Biochemist: The target is the Bacillaceae UPF0738 protein MJG50_12915: MQKHIEINNFQLLNDKLMLEGNCSNISTDSLKASGQMLVDSDSYAFIYKLENEQEYIYVRLTIELWTALKNVINNRLPVVLQLNGLKIELENIIEELTYLISNIEGNANYGEEMVAKVEEAFL

The starting nanobody, numbered sequentially along its chain, is: QLQLVESGGGLVQAGGSLRLSCTASGSAKVMGWFRQGPGKEREFVASIYIRLGTIYYVDSVKGRFTISRDNAKNTLYLQMNSLKSEDTAVYYCAAITNGGQREFGHWGKGTRVTVSS

Predicted starting complex, target first:
Amino acid sequence: MQKHIEINNFQLLNDKLMLEGNCSNISTDSLKASGQMLVDSDSYAFIYKLENEQEYIYVRLTIELWTALKNVINNRLPVVLQLNGLKIELENIIEELTYLISNIEGNANYGEEMVAKVEEAFL
Amino acid sequence: QLQLVESGGGLVQAGGSLRLSCTASGSAKVMGWFRQGPGKEREFVASIYIRLGTIYYVDSVKGRFTISRDNAKNTLYLQMNSLKSEDTAVYYCAAITNGGQREFGHWGKGTRVTVSS
Repeated sequence: MQKHIEINNFQLLNDKLMLEGNCSNISTDSLKASGQMLVDSDSYAFIYKLENEQEYIYVRLTIELWTALKNVINNRLPVVLQLNGLKIELENIIEELTYLISNIEGNANYGEEMVAKVEEAFL
Repeated sequence: QLQLVESGGGLVQAGGSLRLSCTASGSAKVMGWFRQGPGKEREFVASIYIRLGTIYYVDSVKGRFTISRDNAKNTLYLQMNSLKSEDTAVYYCAAITNGGQREFGHWGKGTRVTVSS
């Protein structure tokens, strides 16, 4: 069973993007950024993977965040997730996100709606 | 098959400048420059994501080299300033055309840059 973190608040600052997420039943011991991302084209989300010793935990970056993520790319800002008092920098997010956007660009395999939404928000 | 043709290499004194060009025969998602110095492995120099515009440089060239693109001419440029002897290499244009690829799969024949002291 995959564990997910939803982002319930975010703040784009001059020097970073702060994300606030909630988790229950997820141990924060040894929790760290994996530096890897995925796409969830069915729900129009980018997924950033966190990991602990046993499993991946999937941080969902849904459409309402995409304008802020465009700013992150353009200004090369760090992204920091706050989770139960813990702060984790989402390392490598610009590189991974840039790669995924490039992969989705013009690629009907992701579905017409996902492609259109990504191109509108980022390209 | 995507073709990449480099030009602009030559002999230049240390501290000098040179501009490389790479003309592509078709579309790419990422274009970039690599170089191979005498007795060395090929190394990444710079790249650009064509539509998003994101640019990457290897640390040793930051502030001295500038990658750019003329979309109308389908041409990639590398402006090389403040050249050093360690920049001596054959410079290759490279491209990624397919989604899901992280490695460059299309390569030009290269253009030689020699920096004399």

Structural biologist: Every structure and effect I describe comes from a computational prediction of the interface, not from measurement.

Biochemist: Binder Tyr56 only grazes target Arg76, Ile94, Glu95 and Thr98. Is predicted binding enhanced by changing Tyr56 to Arg?

Structural biologist: No, diminished. The variant has no reliable placement on the target, which those light contacts don't readily explain. The starting design remains our reference.

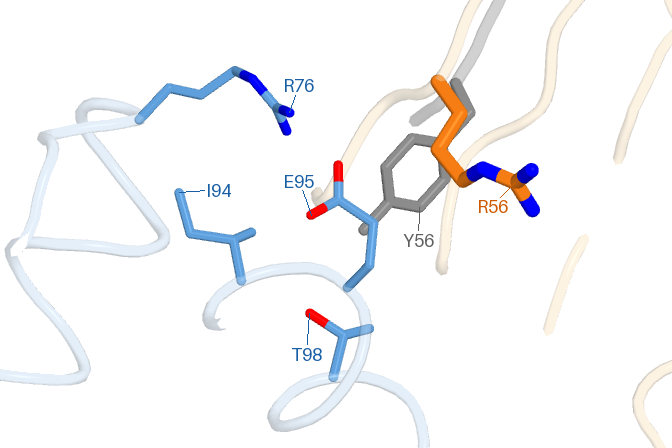
Tyr56 to Arg, with the old side chain gray, the new one orange, and target Arg76, Ile94, Glu95 and Thr98 blue. Throughout, dashed lines are the polar contacts of just the one model drawn; the text counts only contacts that most of the models share.

Biochemist: Binder Tyr49 rests against target Thr98 and Ser102, while Gly99 brushes target Asn103. Do Tyr49 to Arg and Gly99 to Ile push predicted affinity up or down?

Structural biologist: Down, and no convincing complex emerges. Losing the aromatic packing may be responsible, but I can't separate the two changes.

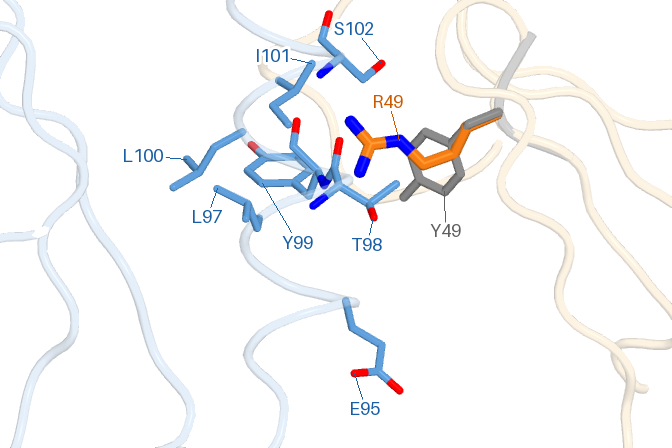
Tyr49 to Arg, overlaid on the reference pose near target Thr98, Tyr99 and Ser102.

Biochemist: Binder Arg51 forms a salt bridge with target Glu105 and touches Leu123; Leu52 nestles among target Ile73, Thr98, Phe122 and Leu123. Tell me whether combining Arg51 to Pro, Leu52 to Pro and Tyr56 to Asn gains or loses affinity.

Structural biologist: It loses predicted affinity, and its position becomes uncertain. Consecutive prolines could distort the loop, besides removing those side-chain contacts.

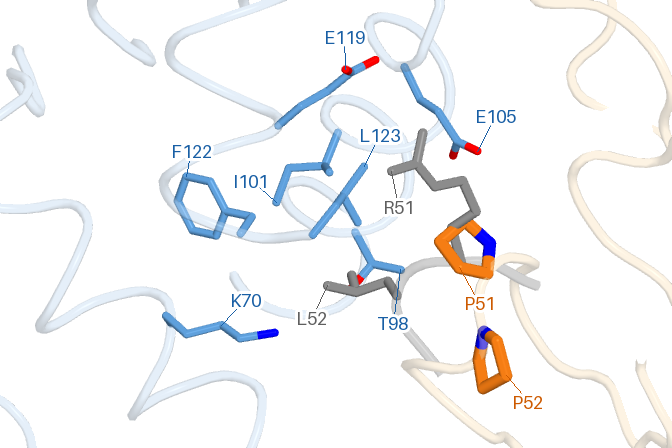
Arg51 to Pro and Leu52 to Pro, overlaid on the reference pose near target Glu105, Phe122 and Leu123.

Biochemist: Tell me if Tyr49 to Asn alone, replacing the ring against target Thr98 and Ser102, compromises binding.

Structural biologist: Yes, predicted binding is compromised, with no dependable pose. A short amide probably can't cover that helix surface as tyrosine does.

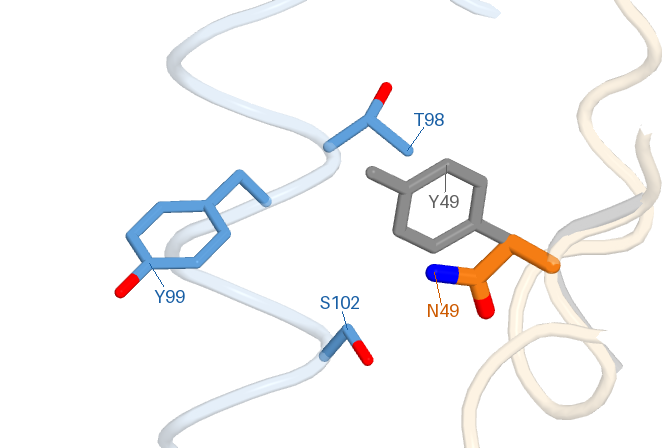
Tyr49 to Asn, overlaid on the reference pose beside target Thr98, Tyr99 and Ser102.

Biochemist: Back to Leu52, which contacts target Ile73, Thr98, Phe122 and Leu123. Is modelled binding enhanced by Leu52 to Ile?

Structural biologist: Yes, enhanced, and this becomes the reference. Ile52 trades target Phe122 for Ile101, keeping its other partners, and binder Thr54 gains a hydrogen bond to target Thr98. Branching nearer the backbone may suit this largely hydrophobic patch.

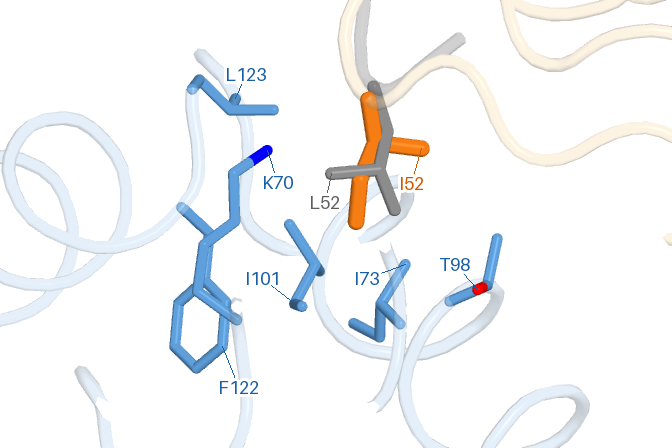
Leu52 to Ile among target Ile73, Thr98, Ile101, Phe122 and Leu123.

Biochemist: Binder Tyr56 now leans on target Glu95, Gly100 makes backbone hydrogen bonds to target Tyr99 and Asn103, and binder Ile96 has no steady partner. Which way do Tyr56 to Arg, Ile96 to Arg and Gly100 to Gln push predicted affinity?

Structural biologist: Neither direction, it seems, so the reference stands. Arg56 still meets target Glu95, Arg96 skims target Tyr99 and Ser102, and Gln100 keeps only the Tyr99 bond. Binder Gly99 now bonds to target Asn103, and Tyr49 reaches target Tyr99, so gains and losses may cancel.

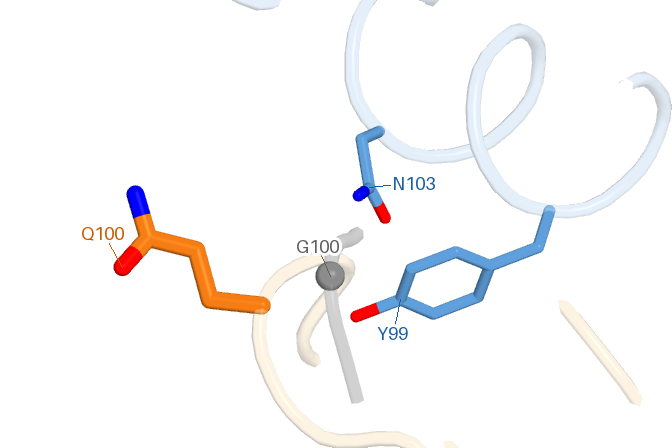
Gly100 to Gln beside target Tyr99 and Asn103.

Biochemist: Binder Lys29 hydrogen-bonds to the target backbone at Ser102 and Glu105, Thr54 to target Thr98, and the Ile55 backbone to target Arg76. Does a variant with Lys29 to Arg, Thr54 to Gln and Ile55 to Gln gain or lose affinity?

Structural biologist: It is predicted to lose affinity. Gln55 keeps the backbone bond, but Arg29 only grazes Ser102, and Gln54 touches Thr98 without bonding. The missing hydrogen bonds are a plausible cause, though no change is isolated.

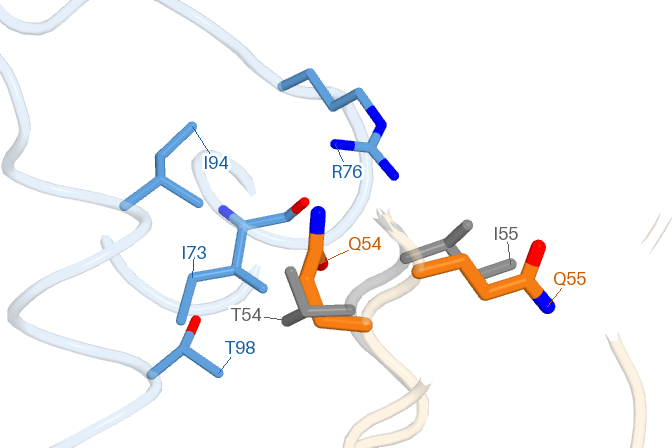
Thr54 to Gln and Ile55 to Gln near target Ile73, Arg76 and Thr98.

Biochemist: Thr54 both touches and hydrogen-bonds to target Thr98. Tell me if Thr54 to Val compromises binding.

Structural biologist: No, predicted binding is intact, though no better, so the reference keeps threonine. Similarly shaped valine preserves the packing, suggesting the hydroxyl is dispensable. Binder Arg51 also switches its salt bridge from target Glu105 to Glu119.

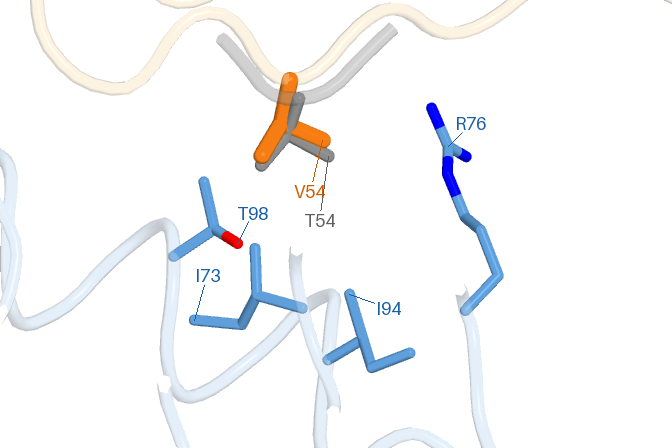
Thr54 to Val near target Ile73, Arg76, Ile94 and Thr98.

Biochemist: Binder Ile96 and Thr97 lack steady contacts, and Gly99 brushes target Ser102 and Asn103. Is computed binding enhanced by Ile96 to Arg, Thr97 to Ile and Gly99 to Thr?

Structural biologist: Yes, enhanced, and all three enter the reference. Arg96 lies against target Tyr99, while Thr99 meets target Asn103 and hydrogen-bonds to Asn107. Ile97 has no steady partner. Elsewhere, Tyr49 reaches target Tyr99, Arg51 swaps target Glu105 for Glu119, and Thr54 loses its hydrogen bond. Broader coverage probably helps, but the credit belongs to the group.

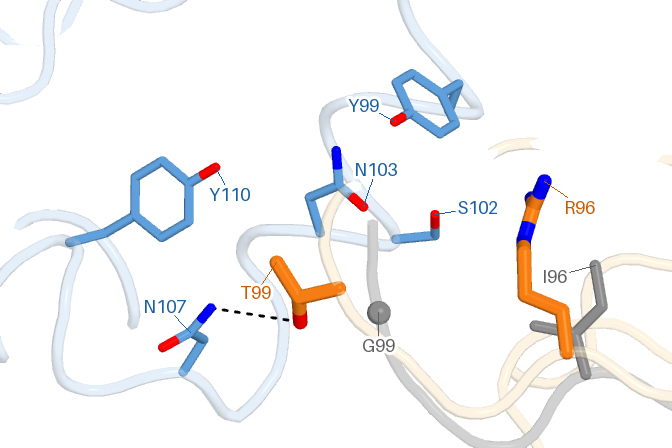
Gly99 to Thr and Ile96 to Arg beside target Tyr99, Asn103 and Asn107.

Biochemist: Lys29 now adds a salt bridge with target Glu105 to its backbone contacts; binder Arg102 pairs with target Glu96 and rests on Tyr99. I'd welcome your opinion on whether Lys29 to Asp with Arg102 to Lys pushes affinity up or down.

Structural biologist: Far down in the prediction, with no credible docking. Aspartate may be repelled by Glu105 and can't donate lysine's hydrogen bonds. Losing arginine's broad, flat tip could also contribute.

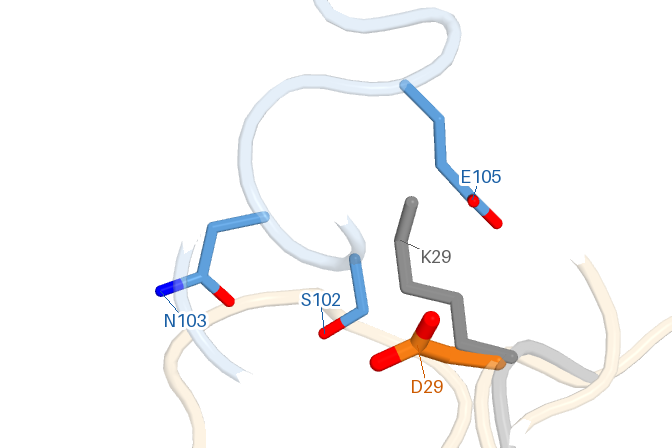
Lys29 to Asp, overlaid on the reference pose near target Ser102, Asn103 and Glu105.

Biochemist: The Gly100 backbone bonds to target Tyr99 and Asn103. Tell me whether Gly100 to Gln alone gains or loses affinity.

Structural biologist: It loses modelled affinity. Both bonds disappear, Lys29 loses its salt bridge, and Arg51 returns to target Glu105. Glutamine was tolerated in the earlier combination, so its cost may depend on its neighbors, perhaps binder Thr99.

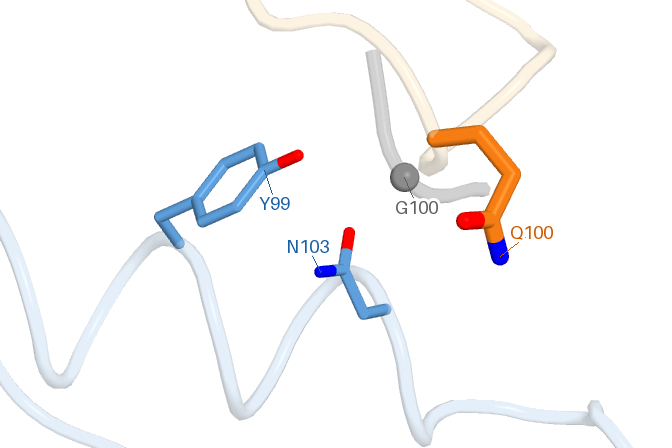
Gly100 to Gln with target Tyr99 and Asn103.

Biochemist: Binder Ile55, Tyr56 and Arg102 engage target Arg76, Glu95 and Glu96, respectively. Tell me if Ile55 to Leu, Tyr56 to His and Arg102 to Asn compromise binding.

Structural biologist: Yes, predicted binding is severely compromised, leaving no trustworthy pose. Neutral asparagine can't form the Glu96 salt bridge, making it a suspect, although the other changes may share the blame.

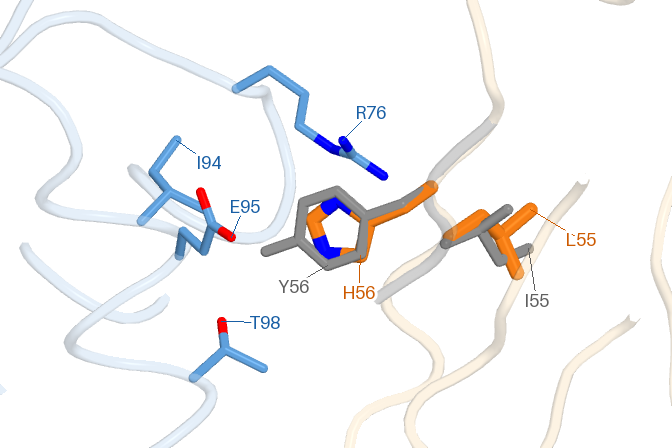
Tyr56 to His and Ile55 to Leu, overlaid on the reference pose near target Arg76 and Glu95.

Biochemist: Thr54 sits against target Thr98, and the Ile55 backbone bonds to target Arg76. Is predicted binding enhanced by Thr54 to Glu with Ile55 to Asp?

Structural biologist: No, greatly diminished. Both acids form salt bridges with Arg76 and keep the old contacts, though Lys29 loses its bridge to target Glu105. The contacts hardly explain so large a drop; stripping water from Glu54, now against target Ile73, might be costly.

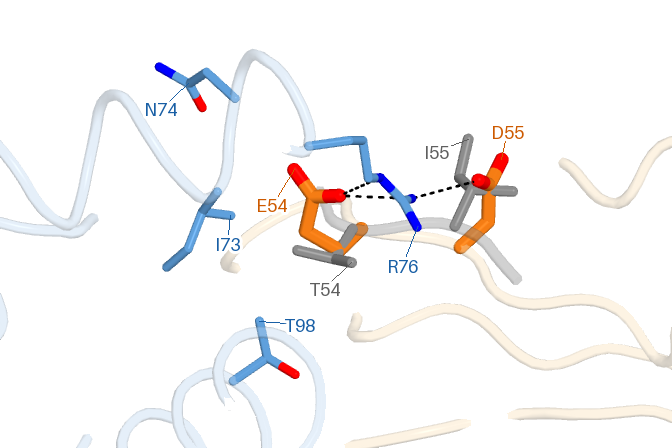
Thr54 to Glu and Ile55 to Asp near target Ile73, Arg76 and Thr98.

Biochemist: Tyr49 covers target Thr98, Tyr99 and Ser102. Does Tyr49 to Trp push computed affinity up or down?

Structural biologist: Sharply down. Tryptophan touches the same residues, but bonds elsewhere rearrange. Some form, while binder Lys29 loses the target Glu105 backbone and binder Thr99 loses target Asn107. The larger ring may shift how the nanobody sits.

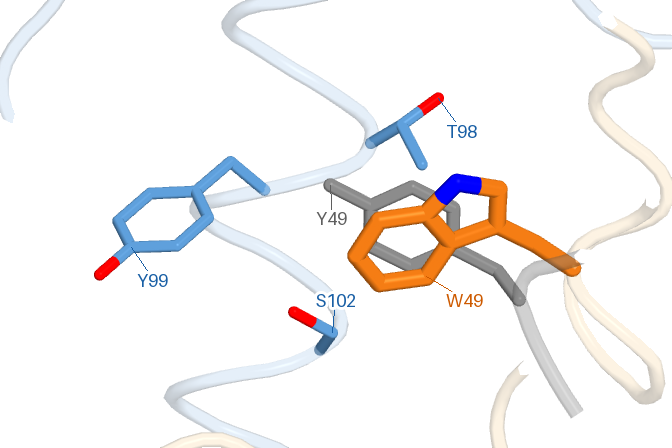
Tyr49 to Trp against target Thr98, Tyr99 and Ser102.

Biochemist: At that same patch, does Tyr49 to Thr gain or lose affinity?

Structural biologist: It loses a great deal of predicted affinity and finds no settled position. Threonine is probably too short. Together with asparagine and tryptophan, it suggests a close fit for tyrosine.

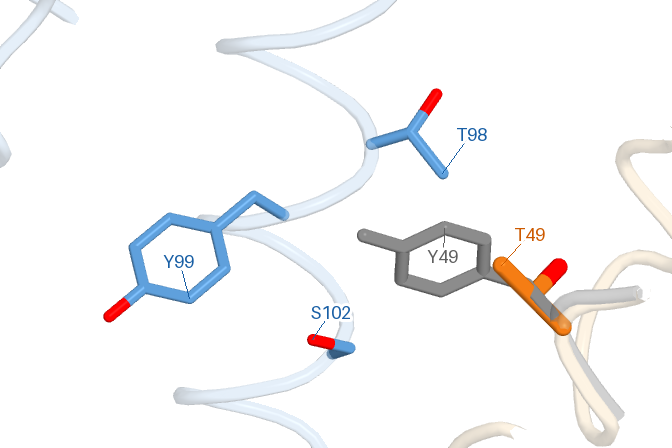
Tyr49 to Thr, overlaid on the reference pose beside target Thr98, Tyr99 and Ser102.

Biochemist: Ile55 holds target Arg76 through its backbone. Tell me if Ile55 to Thr compromises binding.

Structural biologist: It doesn't; it strengthens predicted binding and joins the reference. The backbone bond persists and Ile52 loses touch with target Ile101, so the contacts offer no clear explanation. A small, neutral polar group may be more comfortable beside Arg76.

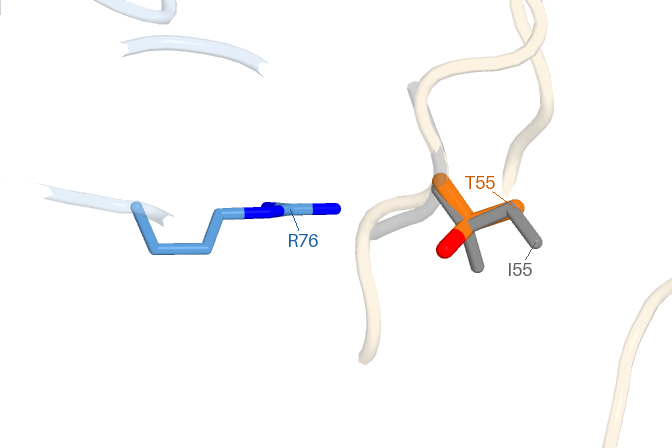
Ile55 to Thr beside target Arg76.

Biochemist: Thr54 still touches target Thr98, while binder Gly105 has no steady contact. Is modelled binding enhanced by Thr54 to Val with Gly105 to Asp?

Structural biologist: Yes, enhanced, and both are kept. Val54 retains the packing, Asp105 has no steady partner, and the backbone bond to target Tyr99 passes from binder Gly100 to Gln101. Aspartate might influence that loop indirectly, but valine's earlier neutral result came in a different background, so neither change can claim the gain.

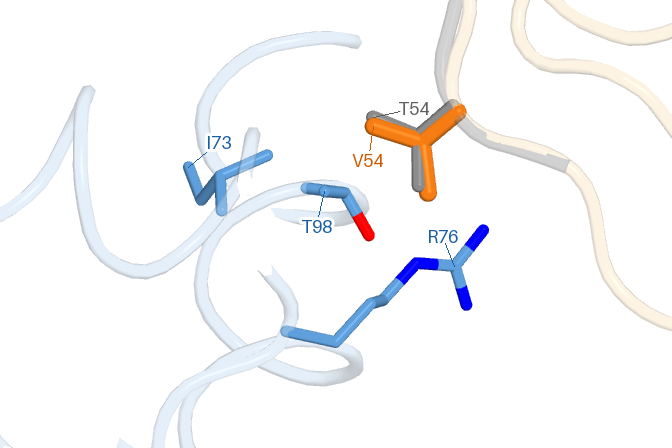
Thr54 to Val near target Ile73, Arg76 and Thr98.

Biochemist: Which design comes out best overall?

Structural biologist: That latest variant, carrying Ile52, Val54, Thr55, Arg96, Ile97, Thr99 and Asp105. It is predicted to bind far better than the start, with a confidently modelled interface: QLQLVESGGGLVQAGGSLRLSCTASGSAKVMGWFRQGPGKEREFVASIYIRIGVTYYVDSVKGRFTISRDNAKNTLYLQMNSLKSEDTAVYYCAARINTGQREFDHWGKGTRVTVSS

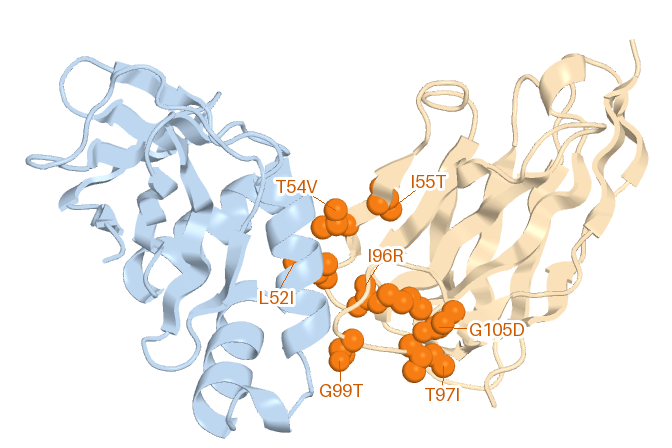
The final complex, with the target pale blue, the binder pale orange and side chains that differ from the start as orange spheres.

Biochemist: What does this target want from a binder?

Structural biologist: The predictions favor snug packing along the target helix bearing Thr98, Tyr99, Ser102 and Asn103. On the binder, that means tyrosine at 49, a branched hydrophobic isoleucine at 52 toward target Ile73 and Leu123, and compact, uncharged residues at 54 and 55. Tyr56 covers target Glu95, while the loop carrying Arg96, Thr99 and Gly100 adds packing and hydrogen bonds.

Around that core, they favor positive side chains facing target glutamates: Lys29 with Glu105, Arg51 with Glu119 and Arg102 with Glu96, although these binder positions change only in combinations. They disfavor shrinking or enlarging Tyr49, prolines at 51 and 52, and glutamine at 100 in the remodelled loop. Paired acids at 54 and 55 also fare poorly despite their salt bridges, so extra contacts alone don't guarantee better predicted binding.